# Mutations in an antibody Fv designed against translation initiation factor 1A

The target was the S1-like domain of translation initiation factor 1A from Aeropyrum pernix.

Target sequence: GEMPLPSEDEGTMLCIVQRVVGAGFLEVLCTDGEVYMARIPGKMRRRVWMREGDVVLFLPWGTADKKGEVVYRYL

Starting Fv, with its heavy and light chains each numbered sequentially: VH: QVQLVQSGAEVKKPGSSVKVSCKASGYTYSSLAISWVRQAPGQGLEYLGYILSGLDKINYNDKFKGRVTITADKSTSTAYMELSSLRSEDTAVYYCARLVYSGGTWGISVWGQGTMVTVSS VL: DVVMTQSPLSLPVTLGQPASISCRSSQSLLDSNGNNLLYWFQQRPGQSPRRLIYKGSKRSSGVPDRFSGSGSGTDFTLKISRVEAEDVGVYYCMQSLQLPWTFGQGTKLEIK

Computed backbone of the complex, before any changes:
């Protein structure tokens, strides 16, 4: 299938996993130069193993704690 | 691509209410961020409010104090705007628009097709 | 409320010529991160608005490069380097620094 790309219309950006935090969260460094706490959706957690250095597509939630969700994991 | 598809046109009598729906098709994210804007015939754009359903945050333009109610159903990726105590001056096209967070701020990215609401006796 | 003032309100333009639309805000739109919280939307006849420019100067994906946004603080400009027939419509600026979000009155661009 076709890989999704980052889109400012959707609010998504590319990020690199810095570490696996636990409880379904990753610490990610994104193309805006900021570090975020990225939640792995439950369906994705069952299918995909995340590790340091992986590239993900990320959607920030706009919270002060800088959280958001992983949308896609690139191979 | 994300699309916002709104419910169909409505004709209402003064004093009644209208509820417009806005479904986000394409991607299903855990958070739904939607703003509402209206445009009276031949006139400019006017902000009504927004909902950030993932944050349980809602904002209303005080101009519409108490008459606008914005809700969301995350399971169907649908936002709703209800305007009560309708008057003829509420005749307008009502738009929903997707909000995105970038660089520390929220902004409008994609607009729905609009819903014409006509209020006449 | 932040007042957004556009000029001109009516802009007849000859095909192929440049166009310039001004938007002024009653207060600075520069946030603490250095972003200008100013947007430009295009509304073609009978259509919903479409975002052209965000954060004062950034072009949305799919918007032709003949559109450019400039300015900072309280004074912003949308420029079209060469107007085409498809550019007919009404152009709105919007500020997102303070709630309620507010729009300019609109500038109607027409081909003369």
């Amino acid at each position: 299938g076709e890989m999704p790309l980052p889109s400012e219309d959707e609010g998504t950006m590319l990020c690199i996993v810095q570490r696996v935090v636990g409880a379904g969260f990753l610490e990610v460094l994104c193309t805006d130069g900021e570090v975020y706490m990225a939640r792995i959706p439950g369906k994705m957690r069952r299918r995909v193993w995340m590790r340091e250095g992986d590239v993900v597509l990320f959607l920030p939630w706009g919270t002060a704690d800088k959280k958001g969700e992983v949308v896609y994991r690139y191979l | 691509q994300v699309q916002l598809v709104q419910s169909g046109a409505e004709v209402k009598k003064p004093g009644s209410s209208v509820k417009v729906s806005c479904k986000a098709s394409g991607y299903t994210y855990s958070s739904l961020a939607i703003s509402w804007v209206r445009q009276a015939p031949g006139q400019g754009l006017e902000y009504l409010g927004y909902i950030l359903s993932g944050l349980d945050k809602i904002n209303y333009n005080d101009k519409f104090k108490g008459r606008v109610t914005i809700t969301a159903d995350k399971s169907t990726s649908t936002a709703y705007m209800e305007l009560s105590s309708l008057r003829s001056e509420d005749t307008a096209v009502y738009y929903c628009a997707r909000l995105v967070y970038s660089g520390g701020t929220w902004g409008i990215s994609v607009w729905g097709q609009g819903t014409m609401v006509t209020v006449s006796s | 409320d932040v007042v957004m003032t556009q000029s001109p309100l009516s802009l007849p333009v000859t095909l192929g010529q440049p166009a310039s639309i001004s938007c002024r805000s009653s207060q600075s739109l520069l946030d603490s991160n250095g972003n200008n919280l100013l947007y430009w939307f295009q509304q073609r006849p009978g259509q919903s608005p479409r975002r052209l420019i965000y954060k004062g100067s950034k072009r949305s994906s799919g918007v032709p490069d003949r559109f450019s946004g400039s300015g900072s603080g309280t004074d912003f400009t949308l420029k079209i380097s060469r107007v085409e027939a498809e550019d007919v419509g009404v152009y709105y600026c919007m500020q997102s620094l303070q709630l309620p979000w507010t729009f300019g009155q609109g500038t109607k661009l027409e081909i003369k």

All structures and effects on binding described here were computed by a predictive model, and none was measured.

Trial 1. Heavy S31T added a methyl group to a CDR-H1 serine resting against target W61, and heavy Y101F removed the hydroxyl from a CDR-H3 ring lying on target P60 and G62. Predicted affinity was about the same, and the starting design remained the incumbent. Heavy F101 kept the ring's packing, suggesting that the hydroxyl was dispensable, while heavy T31 only grazed target W61 and E69.

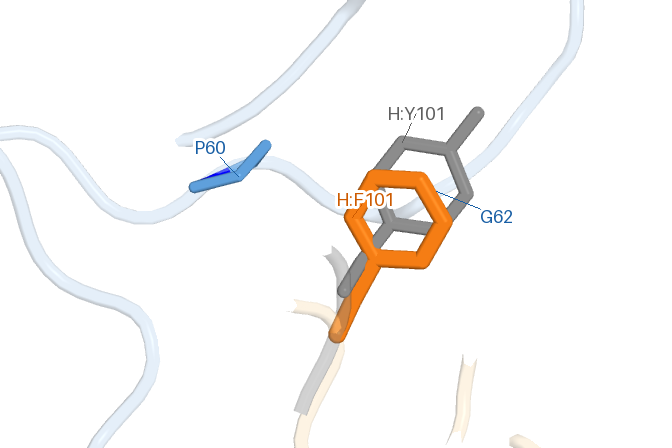
Heavy Y101F beside target P60 and G62, with the old side chain in gray, the new one in orange and target residues in blue. Here and below, any dashes link polar atoms that lie close in one sampled model; the description keeps to bonds found in a majority of the models.

Trial 2. Heavy S31T and Y101F, facing target W61, P60 and G62, were joined by light L38V at a CDR-L1 position with no lasting target contact. The variant was predicted to bind about as well as the incumbent and was not kept. The heavy mutations made the same contacts as in trial 1, and light V38 did not engage the target, which probably explains why shortening it mattered little here.

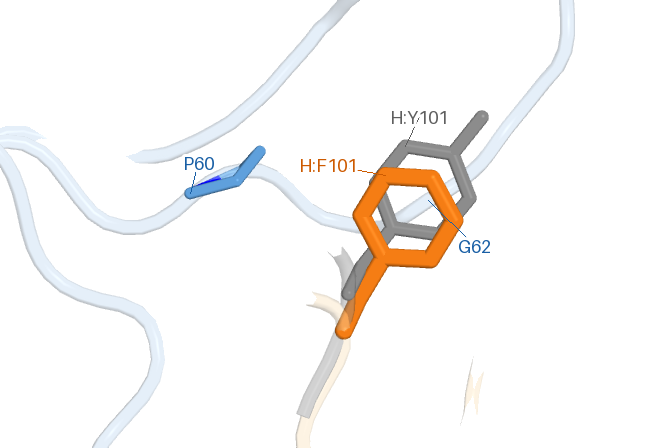
Heavy Y101F with target P60 and G62.

Trial 3. Heavy S30H, V100S and Y101N were combined with light S61N. Heavy S30 had hydrogen-bonded to target E69, heavy V100 had packed against target E10 and G11, and heavy Y101 had covered target P60 and G62; the backbone of light S61 had bonded to target E8. Predicted affinity decreased sharply. The model could no longer place the binder reliably. Trading nonpolar CDR-H3 surface for small polar groups was a plausible cause, although either serine replacement could have contributed.

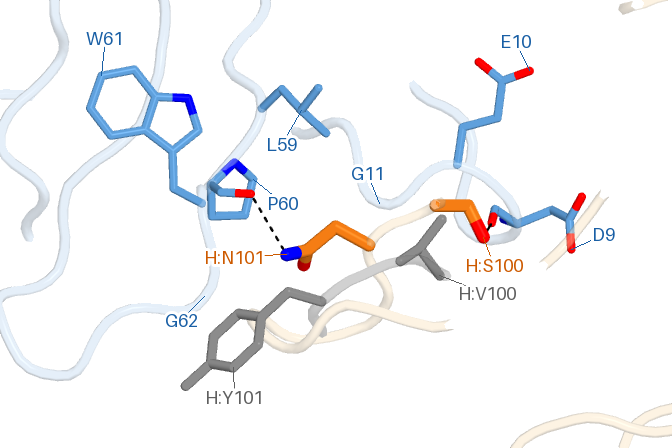
Heavy Y101N and V100S near target D9 to G11 and L59 to G62.

Trial 4. Heavy Y27H replaced a CDR-H1 ring that brushed target P4 and E10, and heavy S31W enlarged the residue beside target W61. By the score, the result was level with the incumbent, which stayed. Heavy W31 reached target L59 as well as W61, whereas heavy H27 made no persistent contact. There appeared to be room for a large ring at heavy 31, though the pair brought no net benefit.

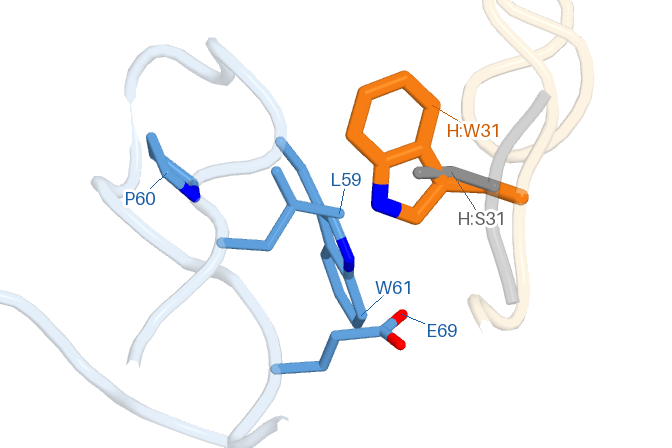
Heavy S31W among target L59, P60, W61 and E69.

Trial 5. The mutations were heavy Y29F, S30T, L55E and W106Y. Heavy Y29 had hydrogen-bonded to target E10 while lying against target L59 and V71; the other three had touched target E69, T63 and W61, respectively. Predicted binding hardly changed, and the incumbent was retained. The binder shifted, however, and heavy F29 and T30 came away from the target. Heavy E55 stayed on target T63, close to the like charge of target D65, and heavy Y106 bonded to the backbone of target W61. New contacts from heavy T28 to target E69 and heavy L32 to target L59 may have offset the losses.

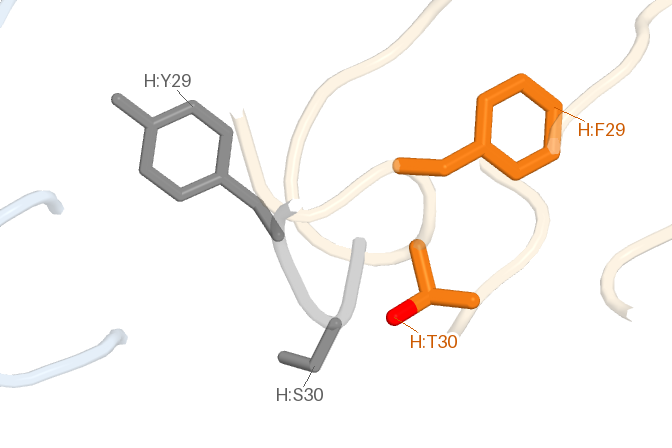
Heavy Y29F and S30T, with the old binder laid onto the new pose and no target residue near enough to draw.

Trial 6. Heavy V100Y, heavy S109R and light Y54D all faced the target's acidic loop, where the original residues had touched target E10 and G11, D9, and E8, respectively. This design was predicted to bind far more weakly. No dependable pose emerged. The larger heavy side chains may have crowded the loop despite arginine's complementary charge, and light D54 may have repelled target E8.

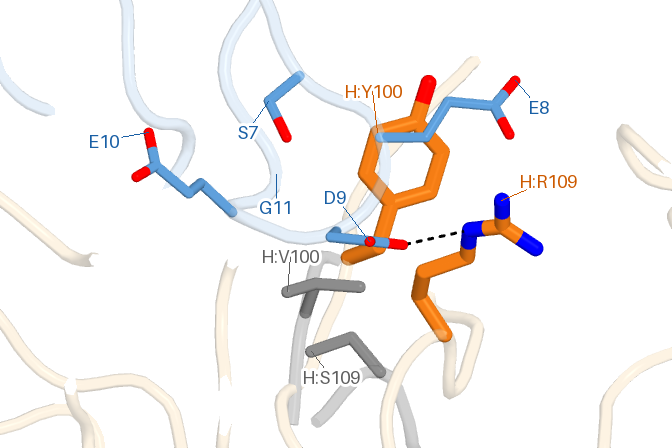
Heavy V100Y and S109R alongside target S7 to G11.

Trial 7. Heavy Y29K put a flexible cation in place of the ring spanning target E10, L59 and V71, and heavy W106F shrank the ring against target W61. By the model, the variant was much less likely to bind. Its placement was too uncertain for contacts to be read. Lysine could in principle pair with a glutamate but was probably a poor substitute against leucine and valine; its effect was not separated from that of heavy F106.

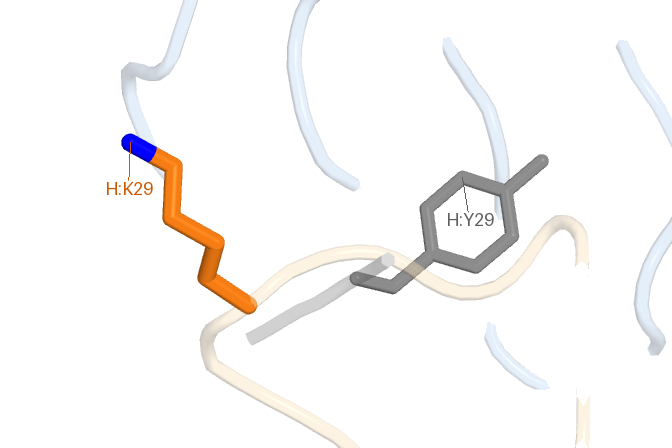
Heavy Y29K, with the old binder superimposed on the new pose and no target residue within drawing range.

Trial 8. Heavy S31W, next to target W61, was combined with heavy V100Q and Y101T, which replaced the residues covering target E10, G11, P60 and G62. A large decrease in predicted affinity followed, and the model found no convincing arrangement. Since heavy S31W had been tolerated in trial 4, the polar CDR-H3 replacements were the likelier cause, echoing trial 3.

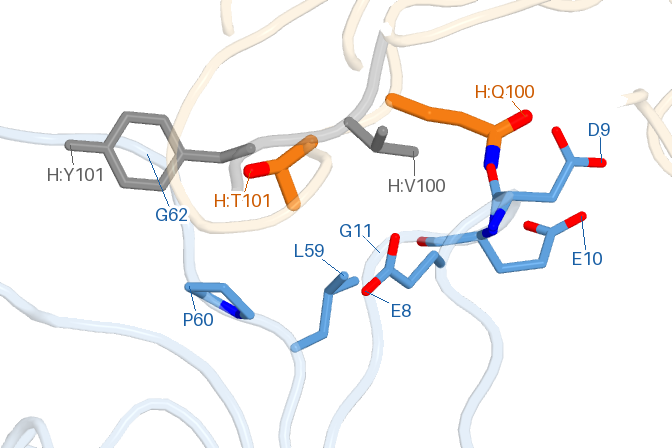
Heavy Y101T and V100Q with target E8 to G11, L59, P60 and G62.

Trial 9. Heavy L55Y altered the CDR-H2 contact with target T63, heavy R98K replaced an arginine that lay against target E10 and bonded to its backbone, and light S60H changed a residue skimming target E8. The design was predicted to bind neither better nor worse and was set aside. Heavy Y55 added packing and a hydrogen bond at target W61, heavy K98 kept only its packing, and light H60 remained marginal. Heavy S30 lost its bonds to target E69, so gains and losses may have cancelled.

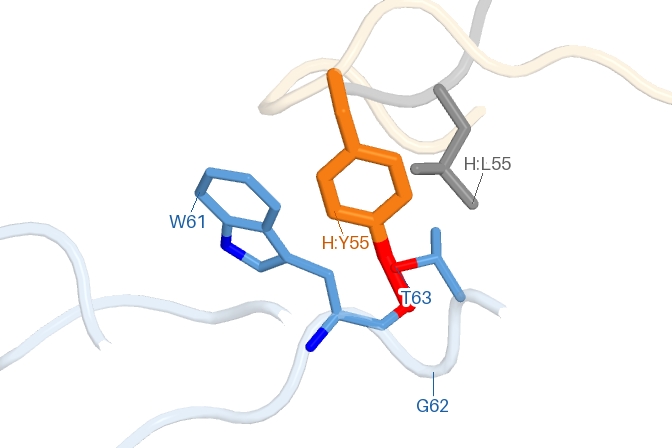
Heavy L55Y beside target W61, G62 and T63.

Trial 10. Heavy Y29F removed the hydroxyl from the tyrosine bonded to target E10, and heavy S109N enlarged a serine bonded to the backbone of target D9. The pair was far inferior by the score. The complex could not be modelled with confidence. Heavy Y29F had been accommodated in trial 5, albeit in a shifted pose, which pointed to heavy N109 or to the cost of disturbing both attachments to the acidic loop together.

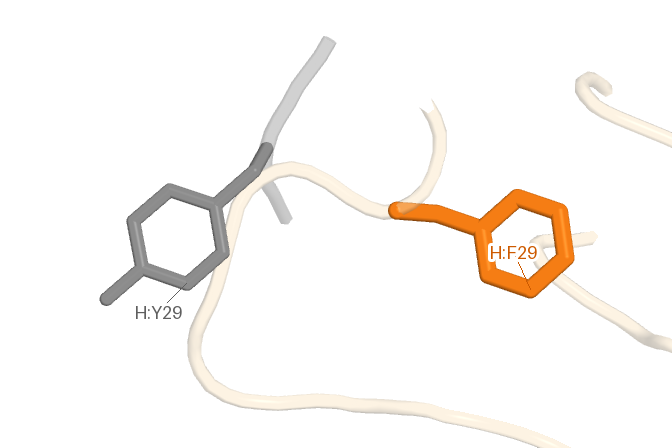
Heavy Y29F, with the old binder overlaid on the new pose and the target too distant to draw.

Trial 11. Heavy Y27H and S109N came with light S61Y, changing a glancing contact with target P4 and E10 and the hydrogen-bonding partners of target D9 and E8. The variant was predicted to bind worse. Its orientation on the target was unresolved. Heavy Y27H had been tolerated earlier, whereas every larger residue tried at heavy 109 accompanied a decline, suggesting limited room there, though light Y61 could have shared the blame.

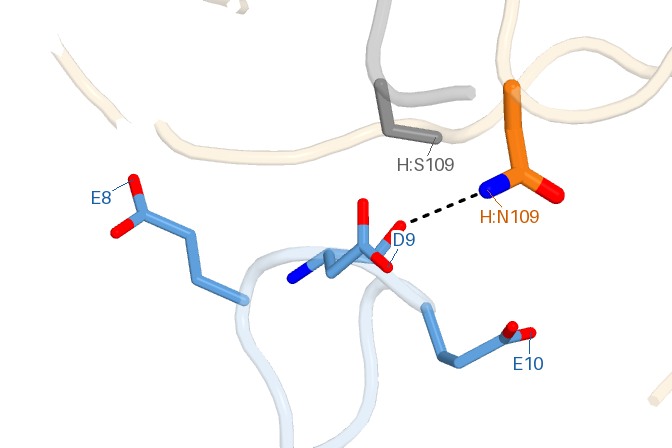
Heavy S109N near target E8, D9 and E10.

Trial 12. Heavy T105V changed a CDR-H3 residue with no stable target contact, and heavy W106Y changed its neighbour, which leaned on target W61. Predicted affinity increased, and this design became the incumbent. Heavy Y106 hydrogen-bonded to the backbone of target W61 and G62 and packed against G62, while heavy V105 stayed out of contact. Heavy L52 and L55 gathered on target W61, the latter leaving target T63, and heavy Y29 reached target T12. Exposed loop backbone suits a tyrosine hydroxyl, making this a plausible source of the gain, but the mutations were not tested apart.

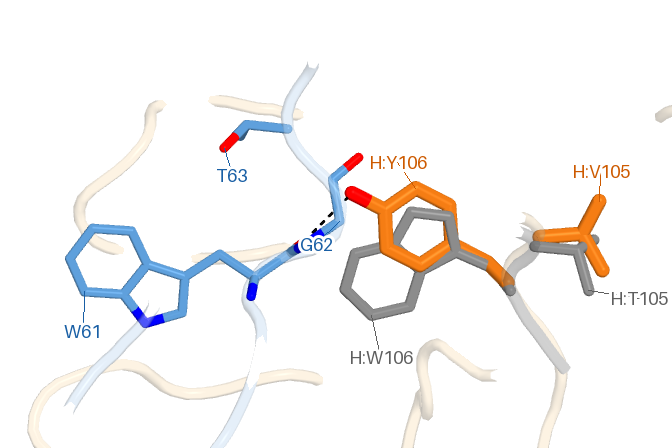
Heavy W106Y and T105V with target W61, G62 and T63.

Trial 13. On the new incumbent, heavy T28I and V105S changed residues lacking steady contacts, and heavy S31T and Y101F were tried again. Heavy S31 by now hydrogen-bonded to target W61 and E69, and heavy Y101 still covered target P60 and G62. The design was predicted to bind slightly more tightly, and all four mutations were carried forward. Heavy I28 met target V71, heavy F101 extended to target W61, and heavy T31 kept the serine's contacts except the side-chain bond to target E69. Light K55 and K58 formed salt bridges with target E8. Either the added nonpolar packing or the charge pairing could account for the small gain.

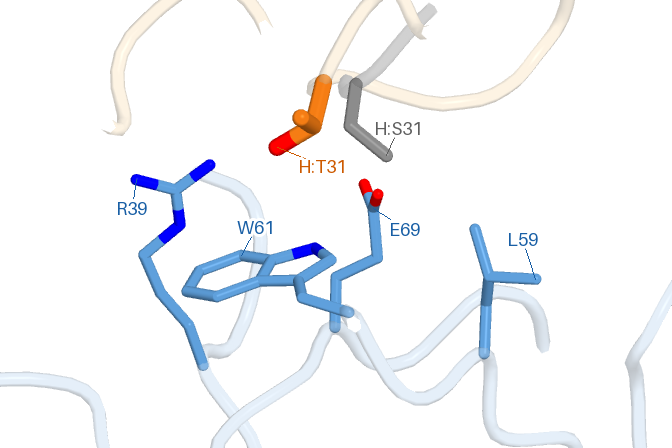
Heavy S31T among target R39, L59, W61 and E69.

Trial 14. Heavy L55I reshaped a leucine on target W61, and heavy Y106W replaced the tyrosine bonded to the backbone of target W61 and G62. The result was less likely to bind than the incumbent, by the model. Heavy W106 packed against both residues without those bonds, and heavy I55 touched target W61 and T63. Heavy R98 also lost its bond to the backbone of target E10. The missing hydrogen bonds may have mattered in this setting, but so may the branching of heavy I55.

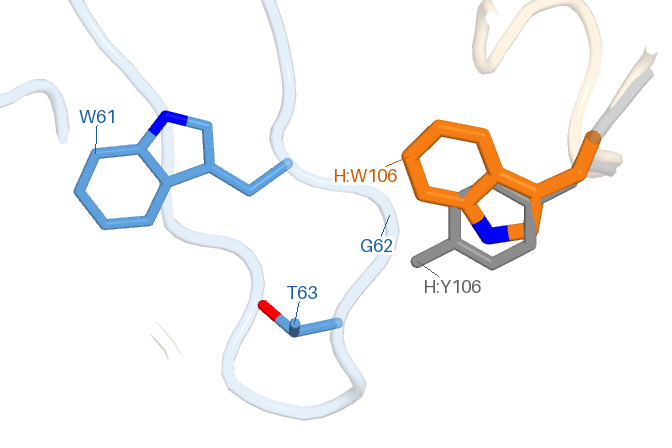
Heavy Y106W next to target W61, G62 and T63.

Trial 15. Heavy S30Q, R98Y and Y106S were made with light Y54R. Heavy S30 had bonded to target R39 and E69, heavy R98 had formed a salt bridge with target E10, heavy Y106 had held the backbone of target W61 and G62, and light Y54 had rested on target E8. Predicted affinity fell steeply, and no trustworthy pose remained. Disturbing so many anchors at once probably outweighed any attraction between light R54 and the acidic loop.

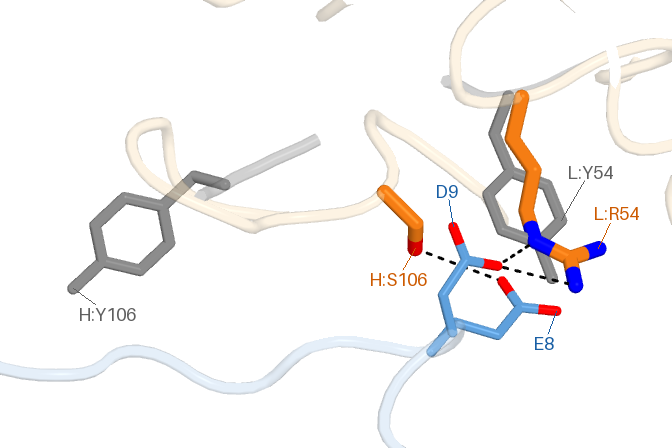
Light Y54R and heavy Y106S with target E8 and D9, the old binder laid onto the new pose.

Trial 16. Heavy L55V and V100L altered packing against target W61 and E10, while heavy R98H and light K58H replaced the salt-bridge partners of target E10 and E8. The variant was predicted to bind much worse. Heavy V55 and L100 still made contact, but heavy H98 disengaged, light H58 scarcely reached target E8, and heavy Y29 lost its bond to target E10. Histidine is shorter than arginine or lysine and mostly uncharged, so lost charge pairing was the likeliest explanation.

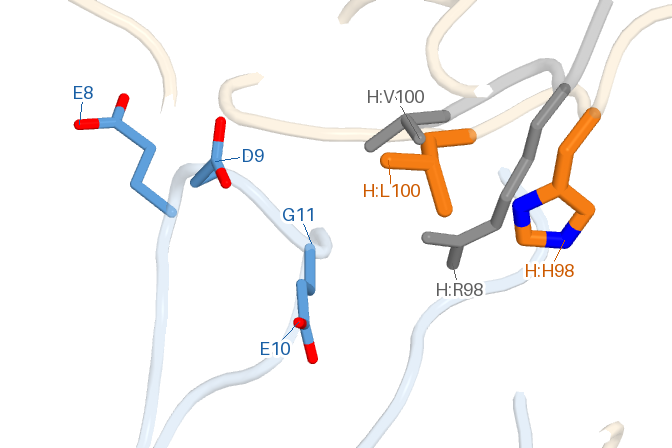
Heavy V100L and R98H beside target E8 to G11.

Trial 17. Heavy Y106W again replaced the tyrosine bonded to target W61 and G62, now with heavy G107M and light L38V at positions that had no regular target contact. This design was superior by the score and became the incumbent. Heavy W106 lay against target W61, heavy M107 just brushed target E8, and light V38 remained out of contact. Heavy R98 gained a bond to the backbone of target D9, the backbone of heavy V2 bonded to target E10, and heavy L55 regained target T63, although heavy T31 lost its hydrogen bonds. The mutated residues' own contacts did not explain the gain. The contrast with trial 14 suggested that the value of heavy W106 depended on its surroundings, perhaps through the shape of CDR-H3.

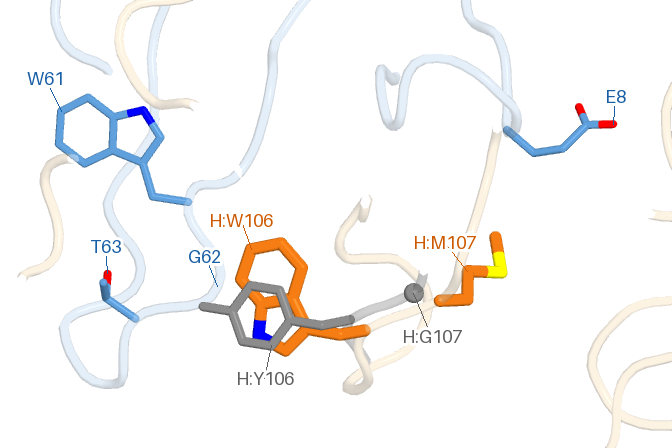
Heavy Y106W and G107M with target E8, W61, G62 and T63.

The design from trial 17 was the best overall, carrying heavy T28I, S31T, Y101F, T105S and G107M and light L38V. It was predicted to bind far better than the starting design, with moderate confidence in the modelled interface.

Final sequence: VH: QVQLVQSGAEVKKPGSSVKVSCKASGYIYSTLAISWVRQAPGQGLEYLGYILSGLDKINYNDKFKGRVTITADKSTSTAYMELSSLRSEDTAVYYCARLVFSGGSWMISVWGQGTMVTVSS VL: DVVMTQSPLSLPVTLGQPASISCRSSQSLLDSNGNNLVYWFQQRPGQSPRRLIYKGSKRSSGVPDRFSGSGSGTDFTLKISRVEAEDVGVYYCMQSLQLPWTFGQGTKLEIK

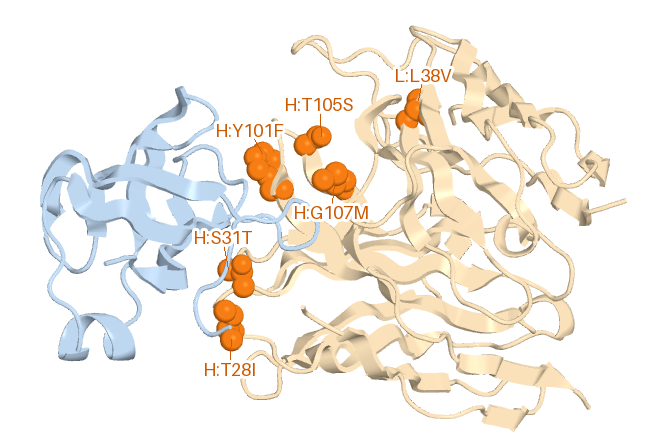
The whole final complex, with the target in pale blue, the binder in pale orange and side chains that differ from the start as orange spheres.

The predictions favored a binder that met the target's acidic E8 to E10 loop with positive charge and hydrogen bonds. Heavy R98 paired with target E10, light R51 and the small heavy S109 held target D9, and light Y54 and S61 met target E8. Nonpolar and aromatic side chains covered the adjoining surface: heavy V100 on target E10 and G11, heavy Y29 between target E10, L59 and V71, phenylalanine or tyrosine at heavy 101 on target P60 and G62, and heavy L55 on target W61 and T63. Heavy 106 suited tryptophan or tyrosine beside target W61, depending on context. Heavy S30 supplied hydrogen bonds to target E69, while heavy 31 tolerated both small and large residues.

The predictions disfavored designs that lost the charge at heavy 98, put polar or larger residues at heavy 100, enlarged heavy 109, or gave up the rings at heavy 29, 101 and 106 or light 54. Because these mutations always came in combination, each preference is an inference about its position.